# Mutating a nanobody against a glutaredoxin domain protein

The target is a glutaredoxin domain-containing protein from a Dehalococcoidia bacterium: MPESVILYTVPHCGTCDRARAGLTDEGIDFEERNIMTRRDWFNEAAGYSISVPVILRGQKVQIGWGRSMGCLFQ

The starting binder is a 125-residue nanobody: DVQLVESGGGLVQPGGSLRLSCAASGRIFGILASGWFRQAPGKAREFVVAISSSGSTDDAVSLEGRFTISRDNAKNTVYLQINSLRPEDTAVYYCASIILLSPSSSSYGDRELYWGQGTLVTVSS

A model of the two together, with the target as the first chain:
Amino acid sequence: MPESVILYTVPHCGTCDRARAGLTDEGIDFEERNIMTRRDWFNEAAGYSISVPVILRGQKVQIGWGRSMGCLFQ
Amino acid sequence: DVQLVESGGGLVQPGGSLRLSCAASGRIFGILASGWFRQAPGKAREFVVAISSSGSTDDAVSLEGRFTISRDNAKNTVYLQINSLRPEDTAVYYCASIILLSPSSSSYGDRELYWGQGTLVTVSS
Repeated sequence: MPESVILYTVPHCGTCDRARAGLTDEGIDFEERNIMTRRDWFNEAAGYSISVPVILRGQKVQIGWGRSMGCLFQ
Repeated sequence: DVQLVESGGGLVQPGGSLRLSCAASGRIFGILASGWFRQAPGKAREFVVAISSSGSTDDAVSLEGRFTISRDNAKNTVYLQINSLRPEDTAVYYCASIILLSPSSSSYGDRELYWGQGTLVTVSS
């Protein structure tokens, strides 16, 4: 089965924008979860990081994008 | 073994100030971000303020700037200055840090979130 990919984001975060574009350019299907819209998504992301983006690829957790840690939770 | 230990909690009067510390120890190749959260009795843990490795900070808007984070990289220690304390600030305060566990040059290196055990702040009514 294909591995699910989840991208946790906040609005107005340039690193999140680059992560979204990067996943799209790689042809990766992903579910985006804006942590400011749902408390359960905020709690999920907080289990992995204190910054976004956070990318879950199956069992792997990626914090940030490229050399950037991303944007702190607000 | 990486450990975060908070200190500085206690009983304070309304209107007072308090400074919390969070010291990181163990095999640490870098602290990439640190933040403070709090949990009042019967409530969910909430975000207070965070600081990046570059020194950029973000705080919860509802706290009206009364909470200031700072960092001493030489000591692997993060501080929370709490001013104009109110009874509703009573909570257990937790620090959290994203720790680099290896000297990897990759942005996907060993980055892991750690939490302290918490320190209680009580603001007397």

Residues are numbered sequentially along each chain, with no antibody numbering scheme. All structures and changes in binding here are computed, and none has been checked by measurement.

The site spans a helical stretch of the target around Phe42 and Tyr48, the loop carrying Ser49 and Ile50, the strand residues Gln62 and Ile63, and the loop running on through Gly66, Met69 and Leu72.

At the start, the binder's CDR1 meets target Ile50 and Met69, its CDR2 surrounds Leu72, and its framework residues Phe37 and Phe47 rest against Ile50 and Phe42. Its CDR3 covers Tyr48 to Ile50 and reaches across to Gln62, Ile63, Gly66 and Met69. Each step mutates the incumbent, meaning the best design so far.

## Step 1: Phenylalanine in place of Ile98, serine in place of Arg111

These two CDR3 mutations are examined together, and predicted binding is diminished. In the incumbent, Ile98 sits among target Ser49, Ile50, Ile63 and Met69, while Arg111 hydrogen-bonds to the target's Ile63 backbone. The variant cannot be placed reliably. A ring may crowd position 98, and serine is probably too short to replace arginine, but the effects cannot be separated.

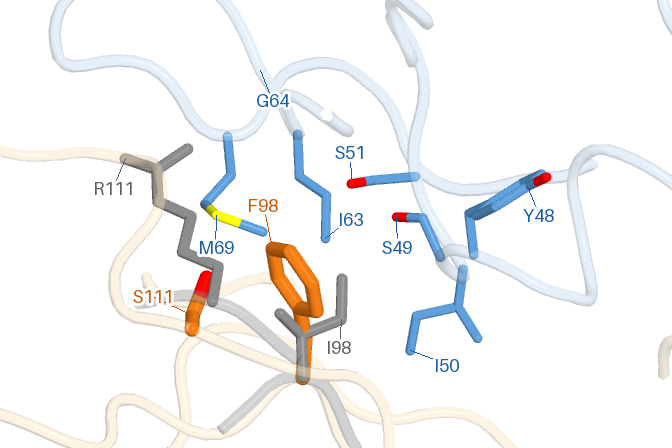
Phenylalanine in place of Ile98 and serine in place of Arg111, laid onto the earlier pose near target Ile50, Ile63 and Met69, with old side chains gray, new ones orange and target residues blue. These views use one predicted model apiece and draw its polar contacts as dashes; the text follows the consensus of the predictions, so the two can differ.

## Step 2: Alanine in place of Pro103

Swapping in alanine is expected to leave an about equally good binder. Neither residue at this CDR3 position touches the target consistently, although binder Ile98 loses contact with target Ser49. The proline's rigidity seems to matter little, and the incumbent stays.

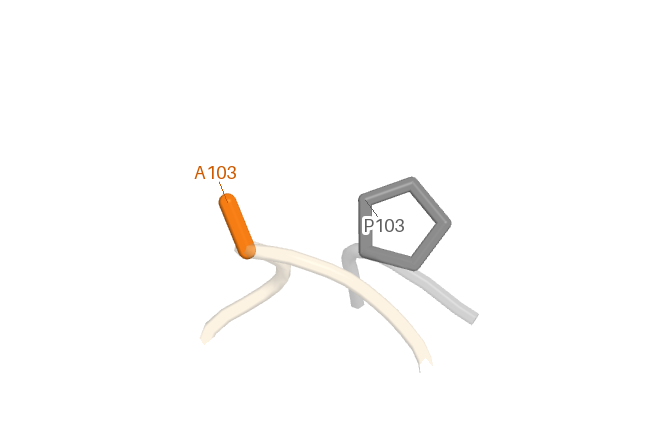
Alanine in place of Pro103, with no target residue close enough to draw.

## Step 3: Tryptophan in place of Leu113

Against the incumbent, tryptophan at this CDR3 position is predicted to make a poorer binder. The leucine lies against target Tyr48 and Ser49, whereas the variant finds no dependable binding mode. The fused rings may be too large for the space.

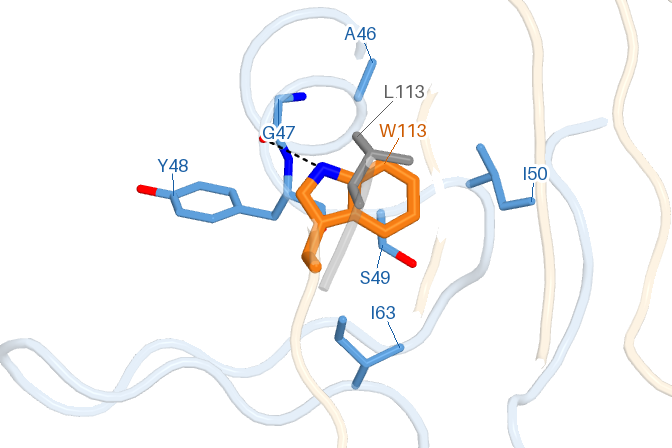
Tryptophan in place of Leu113, beside target Tyr48 and Ser49.

## Step 4: Leucine in place of Ile51

With leucine here in CDR2, the binder far outperforms the incumbent in the prediction, and the mutation is carried forward. Both residues only graze target Leu72. Elsewhere, binder Val61 picks up target Gln74, while binder Asp58 leaves Leu72 and Ile98 leaves Ser49.

These contacts hardly explain so large a gain. Moving the side chain's branch away from the backbone may let CDR2 settle differently.

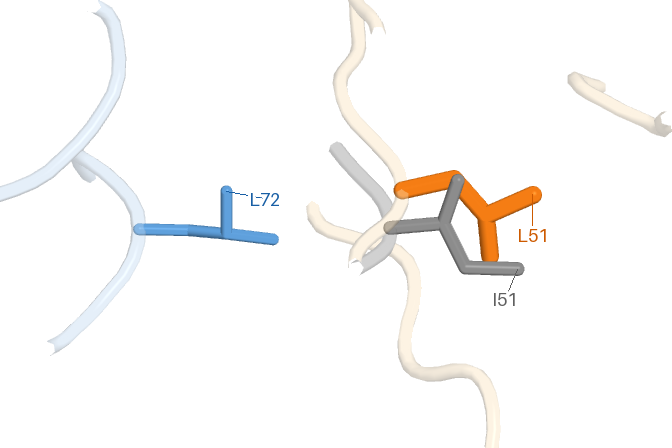
Leucine in place of Ile51, near target Leu72.

## Step 5: Tryptophan in place of Ser105

Versus the new incumbent, this CDR3 mutant is predicted to bind far worse. The serine skims target Gly66 and Arg67. Tryptophan leans on Arg67, but binder Arg111 loses its contact with target Met69. Aromatic rings often pair well with arginine, yet making room for this one may disturb the loop.

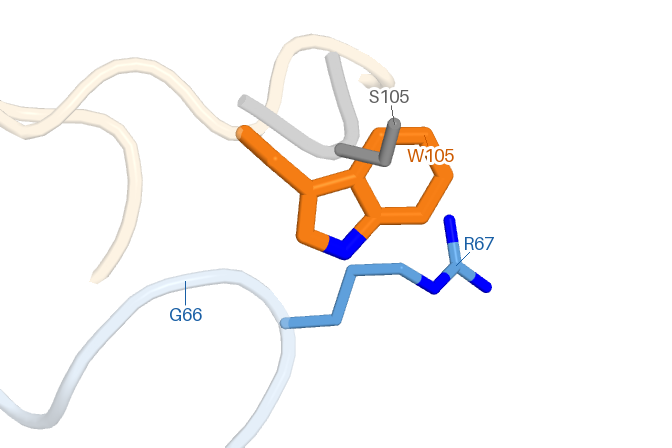
Tryptophan in place of Ser105 near target Gly66 and Arg67, with the old binder laid onto the new pose.

## Step 6: Isoleucine in place of Arg111

Here isoleucine is tested in CDR3, and predicted binding is greatly diminished. The incumbent's arginine hydrogen-bonds to the backbone of target Ile63 and Gly66 and lies along Met69. Isoleucine touches Ile63, Arg67 and Met69, but its side chain cannot form those bonds.

The interface also rearranges. Binder Ile98 gains target Met69, and the Pro103 backbone and Tyr108 form hydrogen bonds to target Arg67 and Arg57, respectively. Meanwhile, binder Ala33, Phe47 and Val61 come off target Ile50, Phe42 and Gln74. The arginine seems to help hold the whole binder in register.

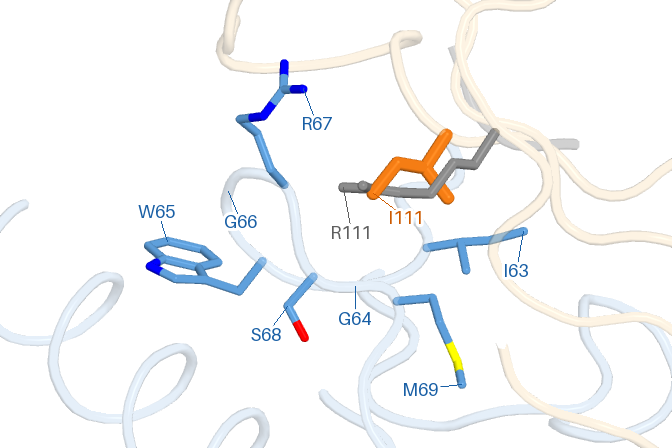
Isoleucine in place of Arg111, with target Ile63 through Met69.

## Step 7: Arginine in place of Leu113

Swapping in arginine is expected to leave a much weaker binder. Leucine's fit against target Tyr48 and Ser49 gives way to an uncertain complex. A long, charged side chain probably suits this spot poorly, since burying a charge is costly without a partner.

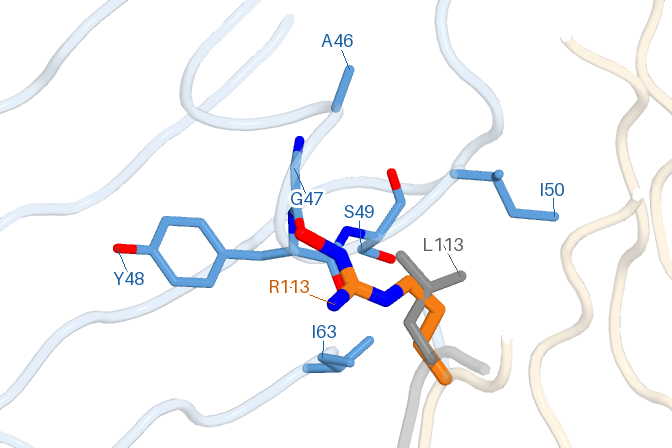
Arginine in place of Leu113, beside target Tyr48 and Ser49.

## Step 8: Histidine in place of Gly35, methionine in place of Ile98

Against the incumbent, this pair is predicted to make a far poorer binder. Gly35 in CDR1 lies just within reach of target Ile50, and Ile98 in CDR3 presses against Ile50 and Ile63. No trustworthy pose emerges for the variant. Histidine may overfill the room glycine leaves, or flexible methionine may fit less snugly, but neither is tested alone.

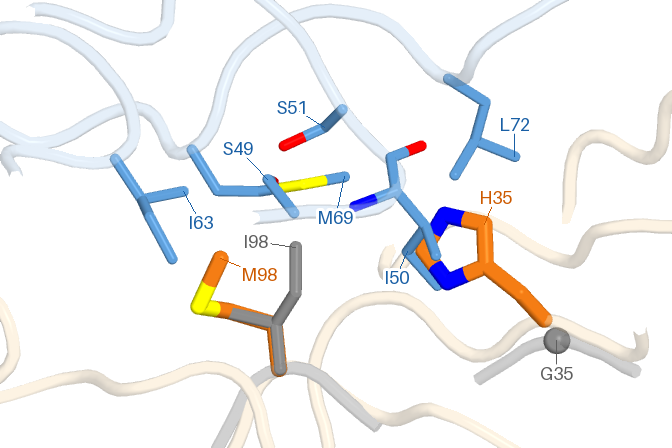
Histidine in place of Gly35 and methionine in place of Ile98, laid onto the earlier pose near target Ile50 and Ile63.

## Step 9: Lysine in place of Arg111

With lysine in place, the modelled binder falls far short of the incumbent. It keeps the hydrogen bond to the target's Gly66 backbone but loses the one to Ile63 and the contact with Met69. Binder Val61 also leaves target Gln74. Positive charge alone appears insufficient: arginine's broad guanidinium group can bridge backbone sites that lysine's compact tip does not span here.

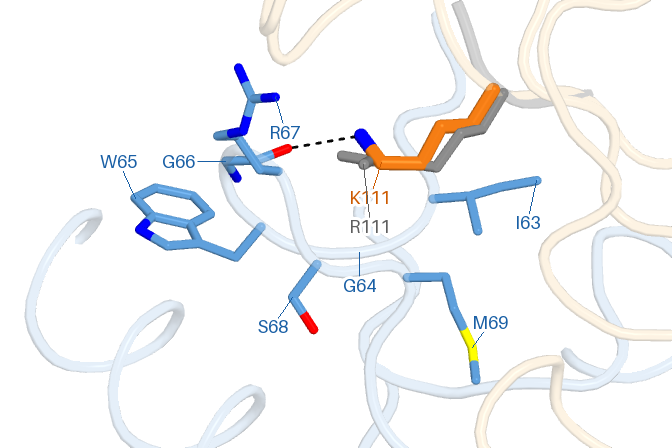
Lysine in place of Arg111, with target Ile63 through Met69.

## Step 10: Valine in place of Ala50

Versus the incumbent, this CDR2 mutant is computed to bind far worse. The binder's alanine sits directly against target Leu72, and with valine the complex is no longer well defined. The likely reason is a close fit with no room for extra methyl groups.

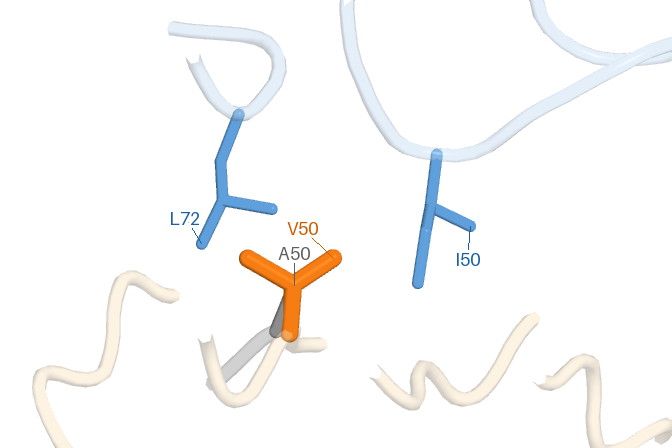
Valine in place of binder Ala50, near target Ile50 and Leu72.

## Step 11: Threonine in place of Leu113

Threonine is examined next, and predicted binding drops sharply. Where leucine covers target Tyr48 and Ser49, the variant has no convincing placement. Being shorter and more polar, threonine probably cannot supply the hydrophobic surface this patch favors.

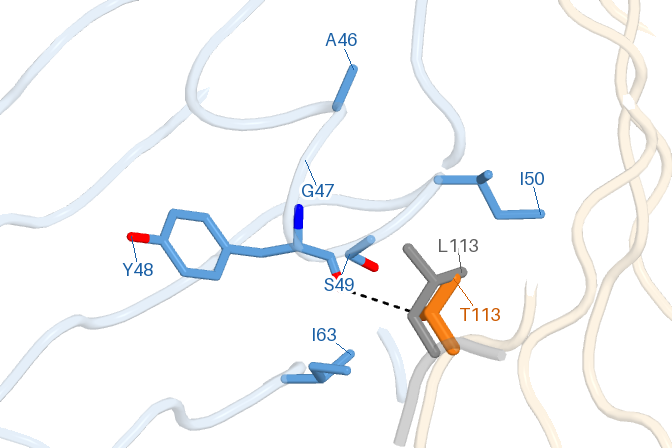
Threonine in place of Leu113, beside target Tyr48 and Ser49.

## Step 12: Isoleucine in place of Leu51, glycine in place of Tyr108

Swapping in both is expected to leave a much weaker binder. Position 51 in CDR2 still only brushes target Leu72. In CDR3, Tyr108 spreads over target Gln62, Trp65 and Gly66, while glycine merely approaches Gly66. Binder Val61 loses target Gln74 too. Removing the ring plausibly hurts, but the pair also undoes step 4, so the tyrosine's share is unknown.

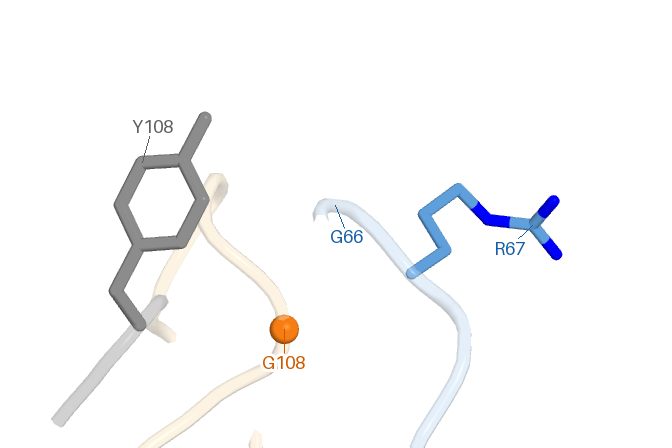
Glycine in place of Tyr108 near target Gly66 and Arg67, with the old binder laid onto the new pose.

## Step 13: Threonine in place of Ser52

Against the incumbent, threonine here in CDR2 is predicted to make a far poorer binder. Both residues contact target Leu72. Binder Ile98 gains target Ser49 and Met69, and Arg111 bonds to the Ser68 backbone, while binder Ala33 loses Met69. These exchanges do not clearly explain the drop, though the added methyl may nudge the binder out of position.

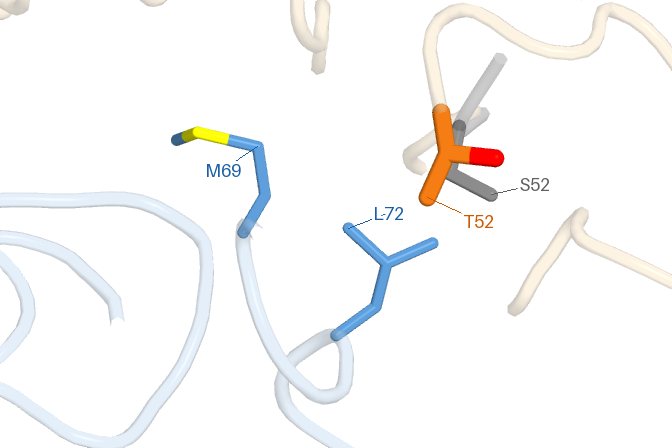
Threonine in place of Ser52, near target Met69 and Leu72.

## Step 14: Serine in place of Asp58, serine in place of Gly109

With both serines in place, the binder outperforms the incumbent in the prediction, and both are kept. Asp58 in CDR2 has no lasting target contact, whereas Ser58 nestles against target Leu72 and hydrogen-bonds to the Phe73 backbone. Position 109 in CDR3 has no consistent contact before or after, and binder Val61 lets go of target Gln74.

A small, neutral hydroxyl plausibly suits this hydrophobic edge better than a carboxylate. Still, Ser109 could affect the loop's shape, so the credit belongs to the pair.

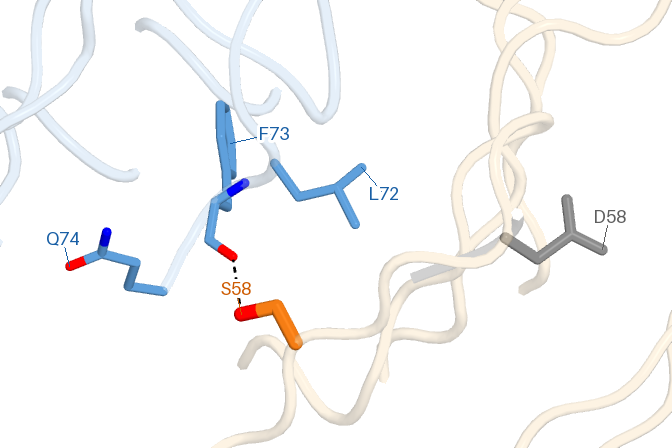
Serine in place of Asp58 near target Leu72, Phe73 and Gln74, with the old binder laid onto the new pose.

## Step 15: Histidine in place of Ser106, phenylalanine in place of Tyr108

Versus the updated incumbent, this CDR3 double mutant is predicted to bind far worse. Ser106 lightly touches target Gly66 and Arg67, and histidine brushes only Arg67. Phenylalanine retains the tyrosine's contact with target Gln62 but not with Trp65 or Gly66. Binder Arg111 trades its contact with target Met69 for a bond to the Ser68 backbone. Either the missing hydroxyl at 108 or the added bulk at 106 could be responsible.

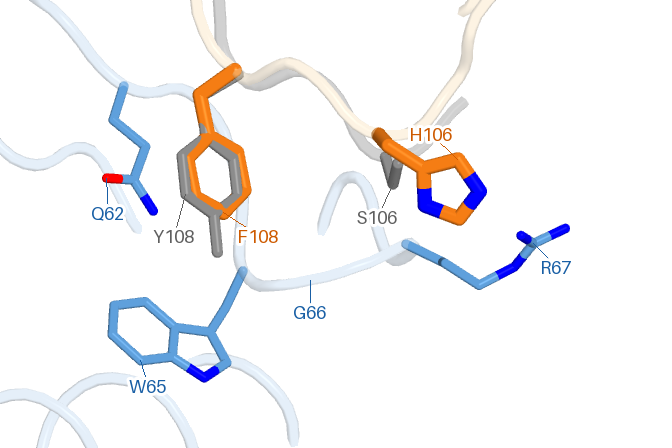
Histidine in place of Ser106 and phenylalanine in place of Tyr108, near target Gln62, Trp65, Gly66 and Arg67.

## Step 16: Leucine in place of Glu112

Here leucine is tried in CDR3, and predicted binding is greatly diminished. The glutamate has only a glancing contact with target Ile63, and leucine has no stable one. Binder Tyr108 even gains a hydrogen bond to target Gln62. The contacts leave the loss unexplained, though the glutamate might support the loop's shape.

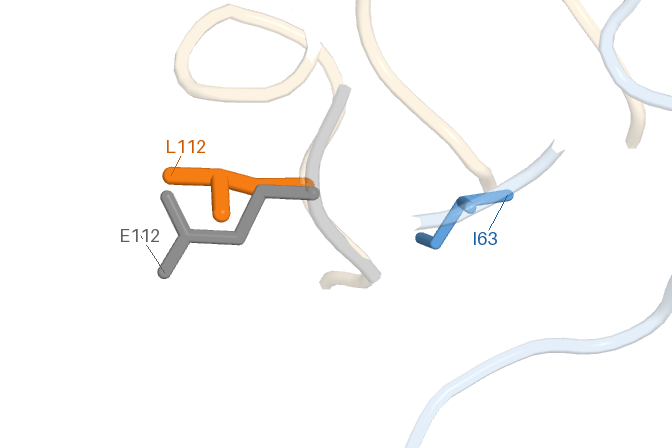
Leucine in place of Glu112, near target Ile63.

## Step 17: Tryptophan in place of Ser105

Swapping tryptophan into the current incumbent is expected to leave a weaker binder, though the loss is smaller than in step 5. Again, serine's faint contacts with target Gly66 and Arg67 become a firmer one with Arg67. Binder Arg111 again leaves target Met69, this time gaining a bond to the Ser68 backbone. The repeat suggests that bulk here unsettles that arginine.

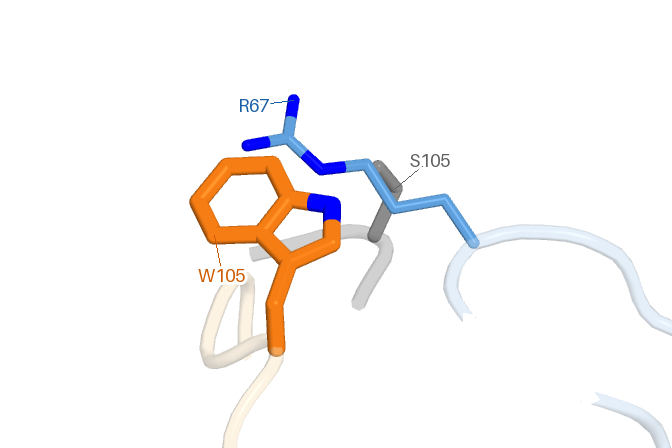
Tryptophan in place of Ser105 near target Arg67, with the old binder laid onto the new pose.

## Step 18: Phenylalanine in place of Leu113

Against the incumbent, phenylalanine is predicted to make a better binder, and it is kept. It preserves leucine's contacts with target Tyr48 and Ser49 and extends to Gly47 and Ile50, although binder Phe47 loses touch with target Phe73. A single flat ring seems to fill this patch well, without tryptophan's bulk, arginine's charge or threonine's short reach.

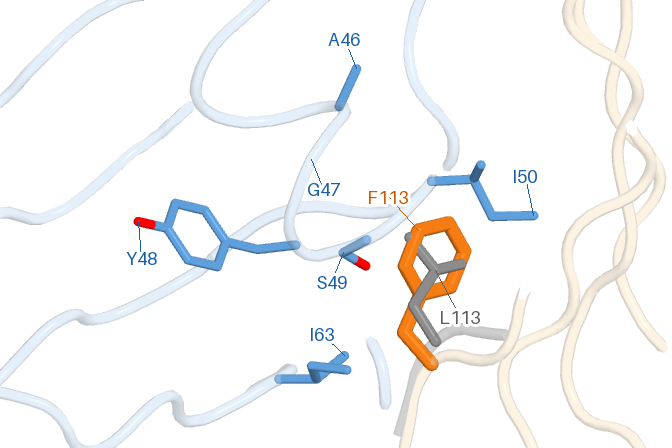
Phenylalanine in place of Leu113, with target Ala46 through Ile50 and Ile63.

## The resulting design

The best design overall comes from step 18: DVQLVESGGGLVQPGGSLRLSCAASGRIFGILASGWFRQAPGKAREFVVALSSSGSTSDAVSLEGRFTISRDNAKNTVYLQINSLRPEDTAVYYCASIILLSPSSSSYSDREFYWGQGTLVTVSS

It carries leucine in place of Ile51, serine in place of both Asp58 and Gly109, and phenylalanine in place of Leu113. It is predicted to bind far better than the starting nanobody, and its interface is modelled with confidence.

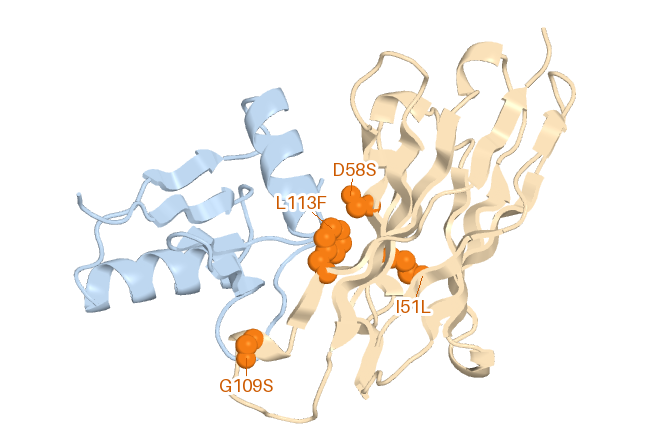
The whole final complex, with the target pale blue, the binder pale orange and side chains that differ from the start as orange spheres.

## What this target wants from a binder

The predictions favor hydrophobic cover around target Ile50, supplied by binder Ala33, Phe37, Ile98 and Phe113, with binder Leu32 on target Met69 and Phe47 on target Phe42. At binder position 113, phenylalanine does best and leucine next, ahead of larger, charged or short polar side chains.

Along the target's Ile63 to Gly66 backbone, they favor arginine at binder position 111, which neither lysine nor isoleucine replaces. Binder Tyr108, against target Gln62, also looks worth keeping, though it, Ile98 and Gly35 are changed only in pairs.

Around target Leu72, they favor small binder side chains: alanine at 50, serine at 52 and, as part of a pair with Ser109, serine at 58. Leucine is preferred at 51 despite little direct contact.

The changes to avoid, on these predictions, are extra branching at binder positions 50 and 52, tryptophan at 105 and leucine at 112. A new contact is a poor guide when making it disturbs those already holding the binder in place.